Q: The target is a plasmid maintenance system killer protein from Levilactobacillus lanxiensis: MINKGKENKNFAVLLRSYLVGAEKLKSKLRGNLMELDFESHKLGKIFNTHVSMVKRFGPLIAHGVEKRLAEIQSAERLSQISHLPPARLHLLLGDLQDFYAVSVTSNVRLVFYGLDMYGKQIVDKERITKIVITKVSDYHDK

The starting binder is this nanobody: QVQLVESGGGLVQAEGSLRLSCLVSGDAFSDNMVGWYRQAPGKQREFVARILRFGITSYADSVRGRFTISKDNSKKTLYLQMGSLQPEDTAVYYCRLEGDDDYWGQGTQVTVSS

The two are predicted to dock like this:
Amino acid sequence: MINKGKENKNFAVLLRSYLVGAEKLKSKLRGNLMELDFESHKLGKIFNTHVSMVKRFGPLIAHGVEKRLAEIQSAERLSQISHLPPARLHLLLGDLQDFYAVSVTSNVRLVFYGLDMYGKQIVDKERITKIVITKVSDYHDK
Amino acid sequence: QVQLVESGGGLVQAEGSLRLSCLVSGDAFSDNMVGWYRQAPGKQREFVARILRFGITSYADSVRGRFTISKDNSKKTLYLQMGSLQPEDTAVYYCRLEGDDDYWGQGTQVTVSS
């Protein structure tokens, strides 16, 4: 469980440090918790600090992303993330075929795809043990 | 500044083949998902194929087995090898870099005659 400090400015740094630490810990624990990764190095750098997330997304969206990532990081499989509010995990279709999303705000979602333990992209959330974050997306453009 | 330039479109008879290319300028090519989309007249643009990180490929059901997506990072070029073409494949084909930032090419016309 993420221990939130008194200040939002370090939350993304804590989450990023937690993500790095969780990868090391998951290796030591035989991969019991979900791994997170980023499709692009640019996106990974943005998520590395709370300041960069706030600069890129604004404070409301940055906070929402951090909450969703903390929830996912604490799960063993993607299926443990609820399809109900607030997360609203759902599989995307059409142009975003084979991607999942979770809600960040009413108008914004975190988009990612899932990998199994062998690194193969799959959509079976019971077998997904790693996600790769692709973007933070506004729903306004359909 | 990122620019995507498609080429290789044209007129081809049914059952024929074409290879599309998309040259990407700038530094964005290797740091984004890359893919092909298409739009037929009067229809919504639809996904065709994409390459994810680590070489993972994904295809729309309508093209799986007939189309092959690939890329060459050293040439910053995305390819779509299209085989067994049918009139239903007639569309403007767009390459796309998608991720945190989203970039589209201008499109290249593919016309498949019967």

Where does it sit?

A: The site includes the target's F38 to L43 stretch, its G94 to F99 stretch, and its R56, Y113, Q121, T134 and K135. All structures and outcomes here are computed, not measured. Numbering is sequential along each chain, and mutations are always the binder's.

Q: In which direction does D31N+R53Y+F54N push binding?

A: Downward, by prediction. In CDR1, D31 hydrogen-bonds to target H41 and K42. In CDR2, R53 forms a salt bridge with target D37, which F54 only grazes. Losing the two charges may matter, but the variant has no reliable pose to inspect.

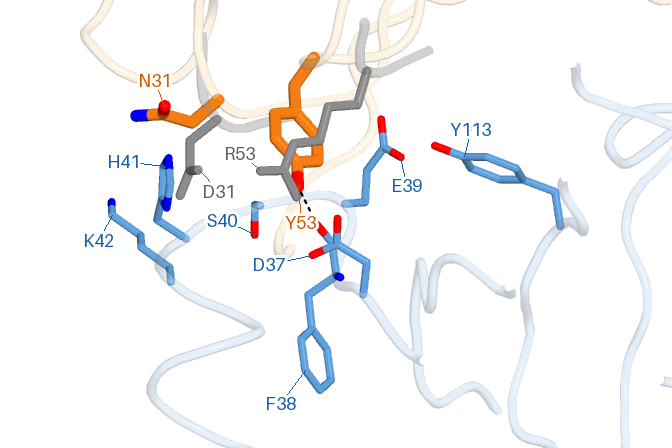
R53Y and D31N beside target D37 to K42, with old side chains gray, new ones orange and target residues blue. Each close-up shows one of several predicted models, with close polar atoms joined by dashes; the discussion ignores those that don't recur across predictions.

Q: Characterise the effect of R50Y+R53M.

A: Very unfavourable: predicted binding suffers badly. These CDR2 arginines hydrogen-bond to the target backbone, R50 at D95 and R53 at F38. Methionine's side chain cannot donate such a bond, and tyrosine probably has the wrong geometry.

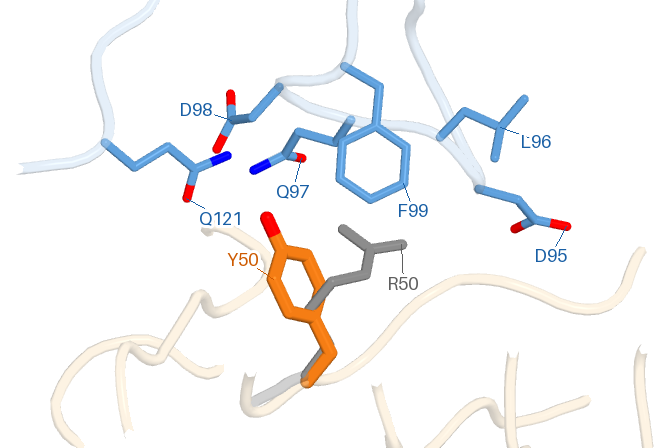
R50Y laid onto the earlier pose, near target D95 and F99.

Q: Where does R53Q+R96I+G99N stand against the working design, still the starting one?

A: Far behind in predicted binding. Glutamine lacks R53's charge and reach. In CDR3, R96 has no steady contact and G99 just brushes target K135, though either could influence the loop's shape.

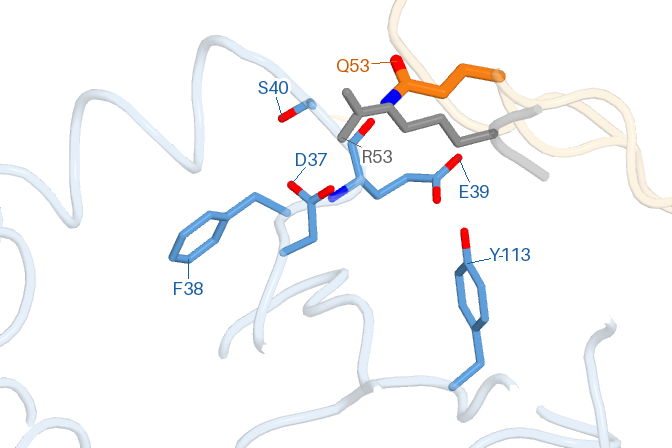
R53Q laid onto the earlier pose, near target D37 to S40.

Q: Would F54S+E98L+D100I hurt the binder's grip?

A: No, it is predicted to improve it greatly, and this becomes the working design. In CDR3, E98 has no steady partner, whereas L98 rests against target L96 and K135. I100 trades a salt bridge with target R56 for packing against target K42 and L43. S54 makes no lasting contact.

Elsewhere, D102 gains a salt bridge with target K135, and R53 exchanges target D37 for hydrogen bonds to target E39 and H41. Nonpolar side chains plausibly suit the target's leucines and lysine stems, but no single mutation can take the credit.

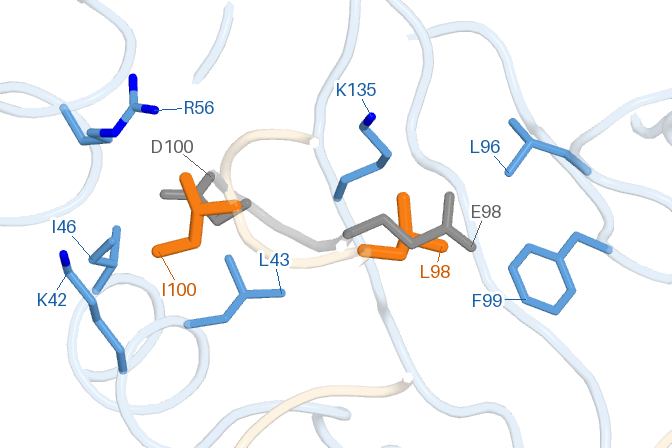
D100I and E98L among target K42, L43, L96 and K135.

Q: Which way does S58F+Y59M+L98Q move binding?

A: Sharply downward, as modelled. Phenylalanine cannot keep the hydrogen bond from CDR2's S58 to target Q121, and glutamine makes L98's packing surface polar. Y59 only skims target Q97.

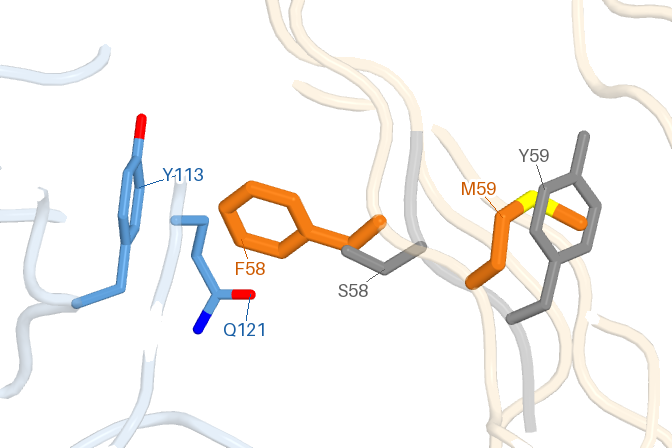
S58F and Y59M near target Y113 and Q121.

Q: What is the effect of D31K+L52P+R53G?

A: Strongly unfavourable for predicted binding. Lysine reverses D31's charge beside target K42, glycine removes R53's hydrogen-bonding side chain, and proline may distort CDR2 where L52 meets target Y113.

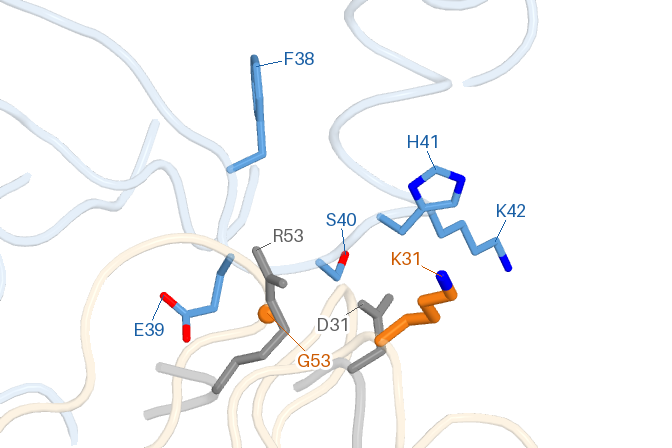
D31K and R53G along target F38 to K42.

Q: How does M33H+R96N+D102E compare with the working design?

A: It is predicted to fall far behind. In CDR1, M33 nestles against target E39, F99 and T134, where a rigid, polar histidine may fit poorly. Asparagine cannot keep the salt bridge R96 now makes with target D95, while D102E preserves the charge facing target K135.

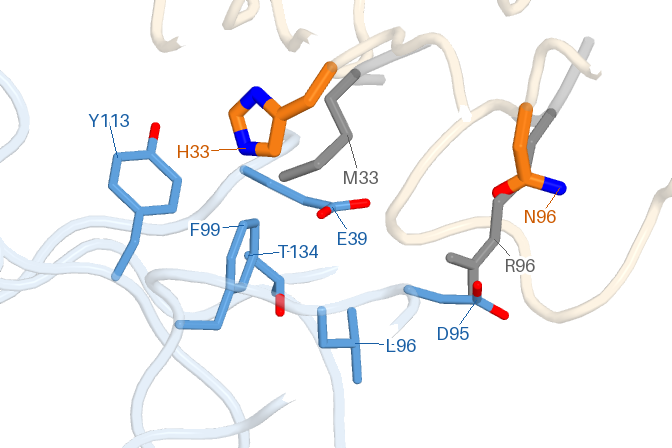
M33H and R96N near target E39, D95 and F99.

Q: Would M33K+L52I+I100Y loosen the grip?

A: Yes, binding is expected to weaken greatly. Lysine brings a charge toward target F99, isoleucine shifts the branching beside target Y113, and tyrosine may be too bulky against target K42 and L43. Without a dependable pose, these remain guesses.

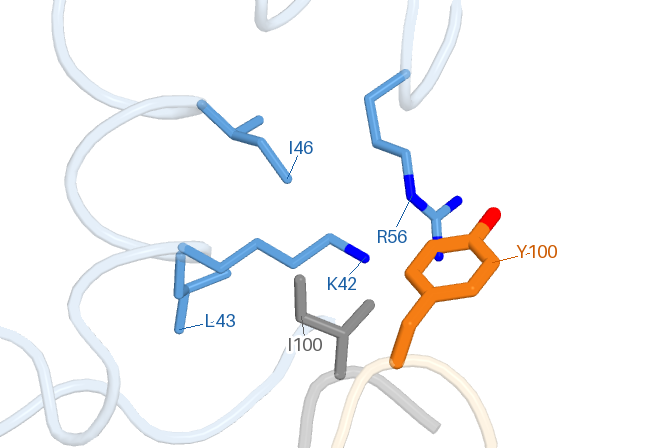
I100Y laid onto the earlier pose, near target K42, L43 and I46.

Q: In which direction does N32S+D101H+D102S push binding?

A: Steeply downward, by prediction. N32 and D101 touch the target only lightly, so losing D102's salt bridge with target K135 is the most visible suspect. CDR3 also sheds two negative charges near basic target residues.

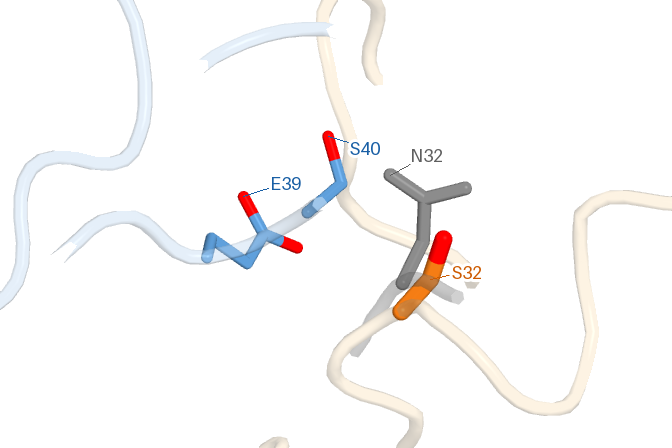
N32S beside target E39 and S40.

Q: Characterise the effect of L52R+G99I.

A: Unfavourable: modelled binding suffers. R52 keeps the contact with target Y113, adds one with target E39 and hydrogen-bonds to target Q121. I99, like glycine, merely grazes target T134 and K135. These contacts do not explain the loss.

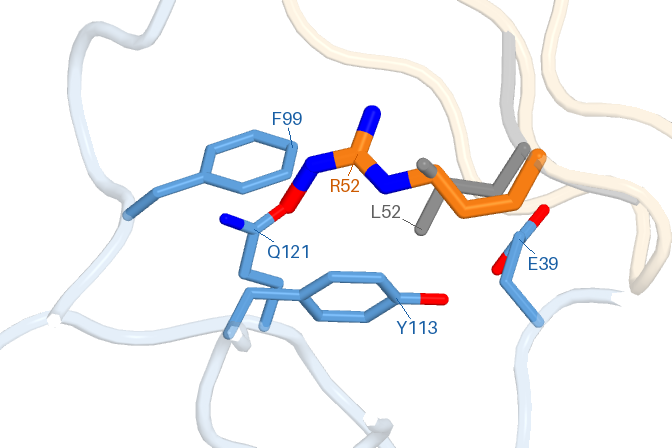
L52R among target E39, Y113 and Q121.

Q: Where does D31Y+N32A stand?

A: Far behind the working design in predicted binding. The small, acidic D31 fits against target S40 and H41 and bonds to the target backbone at H41 and K42, which a large ring probably cannot reproduce. N32 has little direct contact to lose.

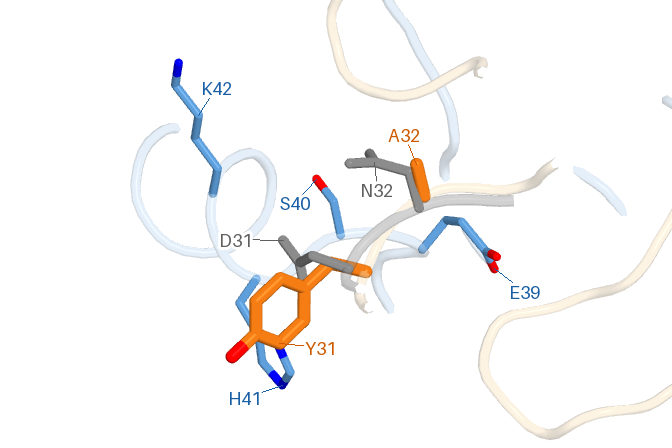
D31Y and N32A laid onto the earlier pose, along target E39 to K42.

Q: Would S58G+G99N hurt the grip?

A: Yes, it is predicted to weaken it. G58 loses the hydrogen bond to target Q121, N99 adds only glancing contacts with target E39 and S40, and I100 stops packing against target K42.

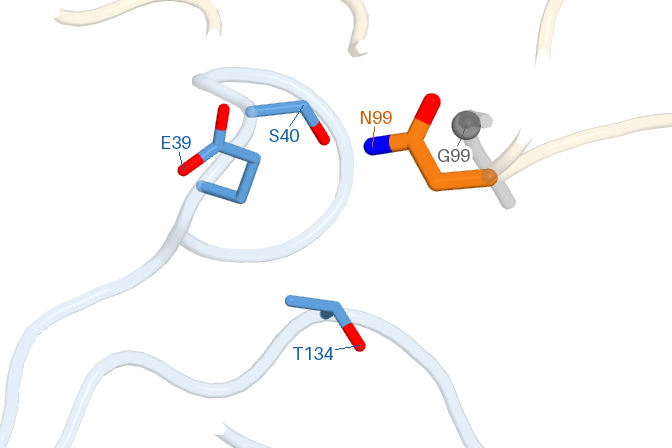
G99N near target E39, S40 and T134.

Q: Which way does L52M+G99T+D102E move binding?

A: Upward, as computed, making this the working design. M52 keeps the packing against target Y113 and extends it to target E39, perhaps because it is longer and unbranched. T99 just brushes target T134, which M33 no longer packs against, and E102 retains the salt bridge with target K135.

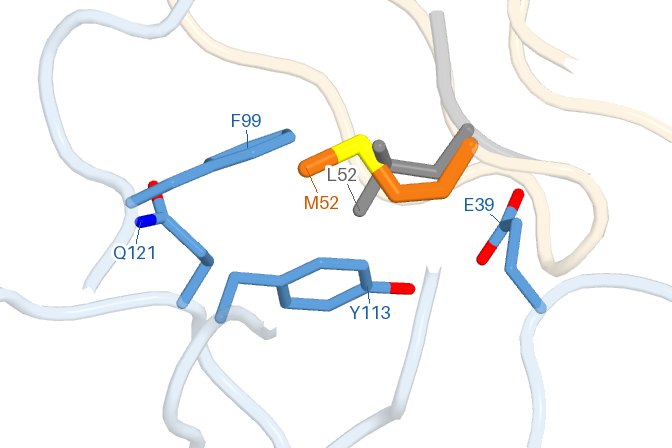
L52M among target E39, F99 and Y113.

Q: What is the effect of M52V+I56V+L98Y?

A: Predicted binding suffers heavily. Valine is probably too short to span target E39 and Y113 as M52 does. I56 and L98 make only faint contacts in the working design, although tyrosine could crowd target L96.

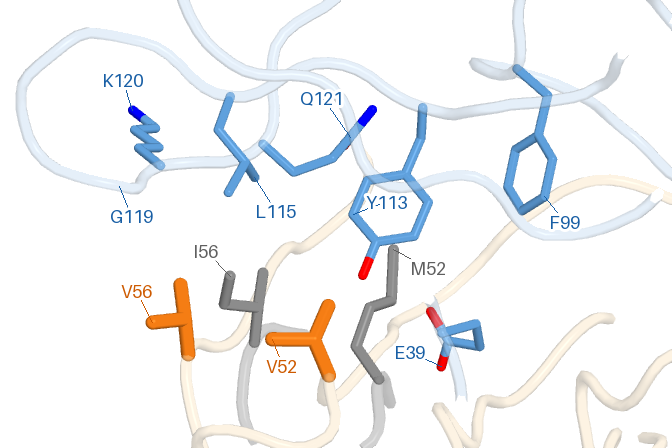
M52V and I56V near target E39, Y113 and L115.

Q: How does D31K+R50Y+M52Y compare?

A: It trails far behind in the predictions. Lysine again brings positive charge toward target K42. Tyrosines replace two flexible side chains: M52, and R50, which here bonds to the backbone of target Q97 and lies against target F99. Any of the three could be responsible.

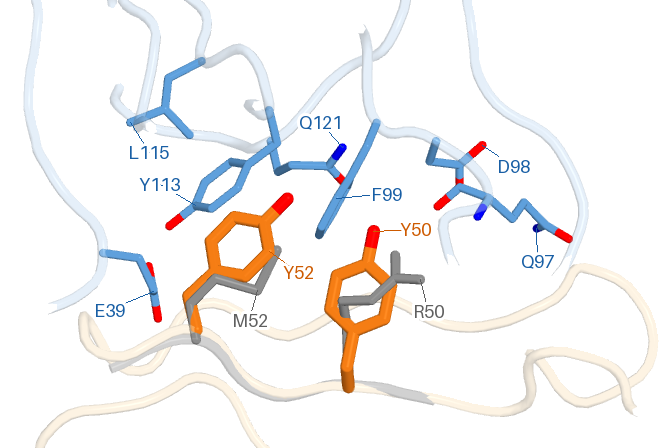
M52Y and R50Y laid onto the earlier pose, near target Q97, F99 and Y113.

Q: Would R50Y+R53K+I56V weaken the hold?

A: Yes, severely, by prediction. Lysine keeps R53's charge but lacks the branched head that can reach several partners among target F38, E39 and H41. However, R50Y comes with a large loss every time it appears, so lysine's share is uncertain.

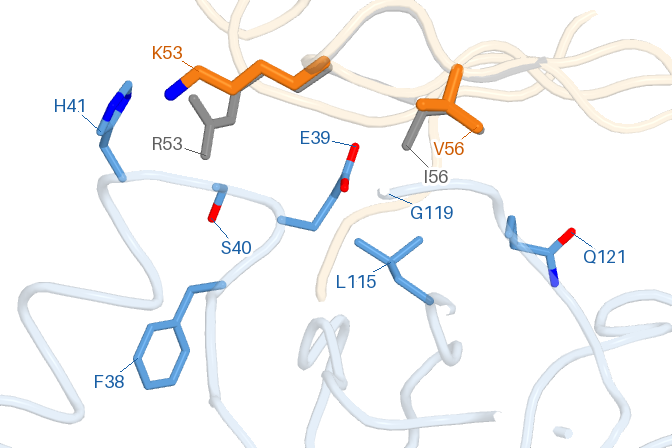
R53K and I56V laid onto the earlier pose, near target F38, E39, H41 and L115.

Q: In which direction does T99G+E102D push binding?

A: Upward, as modelled, so both reversions are kept. G99 lightly touches target K135 as well as T134, D102 holds the same salt bridge as glutamate, and R96 regains its own with target D95. Glycine's flexibility or the shorter acid may let CDR3 settle better.

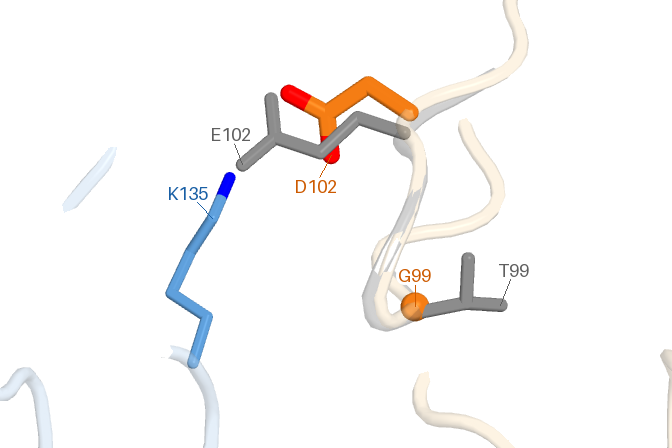
E102D and T99G beside target K135.

Q: Which design is best overall?

A: That one, carrying L52M+F54S+E98L+D100I and predicted to bind far better than the start: QVQLVESGGGLVQAEGSLRLSCLVSGDAFSDNMVGWYRQAPGKQREFVARIMRSGITSYADSVRGRFTISKDNSKKTLYLQMGSLQPEDTAVYYCRLLGIDDYWGQGTQVTVSS

Only L52M separates it from the F54S+E98L+D100I design, so methionine earns credit for that further predicted gain.

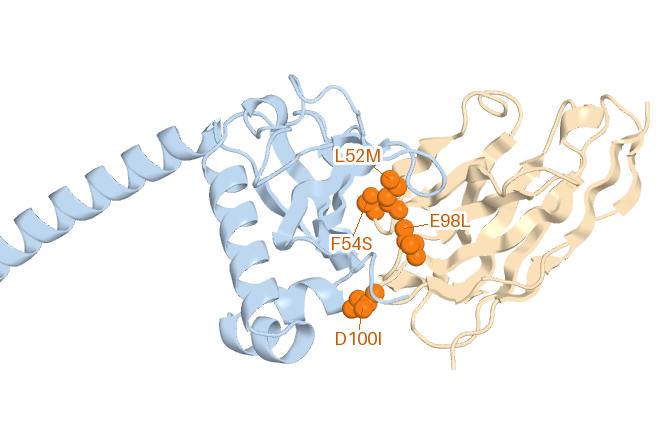
The final complex, with the target pale blue, the binder pale orange and side chains that differ from the start as orange spheres.

Q: What does this target want from a binder?

A: The predictions favour aspartate at binder position 31 and arginines at 50 and 53, all hydrogen-bonding to target backbone. They favour flexible methionines at 33 and 52 against target E39, F99 and Y113, while framework Y37 and F47 meet target D95 and Q97. In CDR3, they favour aliphatic side chains at 98 and 100, glycine between them, and salt bridges from R96 to target D95 and from D102 to target K135.

They argue against lysine or tyrosine at 31, polar residues at 33, tyrosine at 50, and giving up R53, S58 or the acid at 102. Those mutations all come in combinations, so each warning is an inference.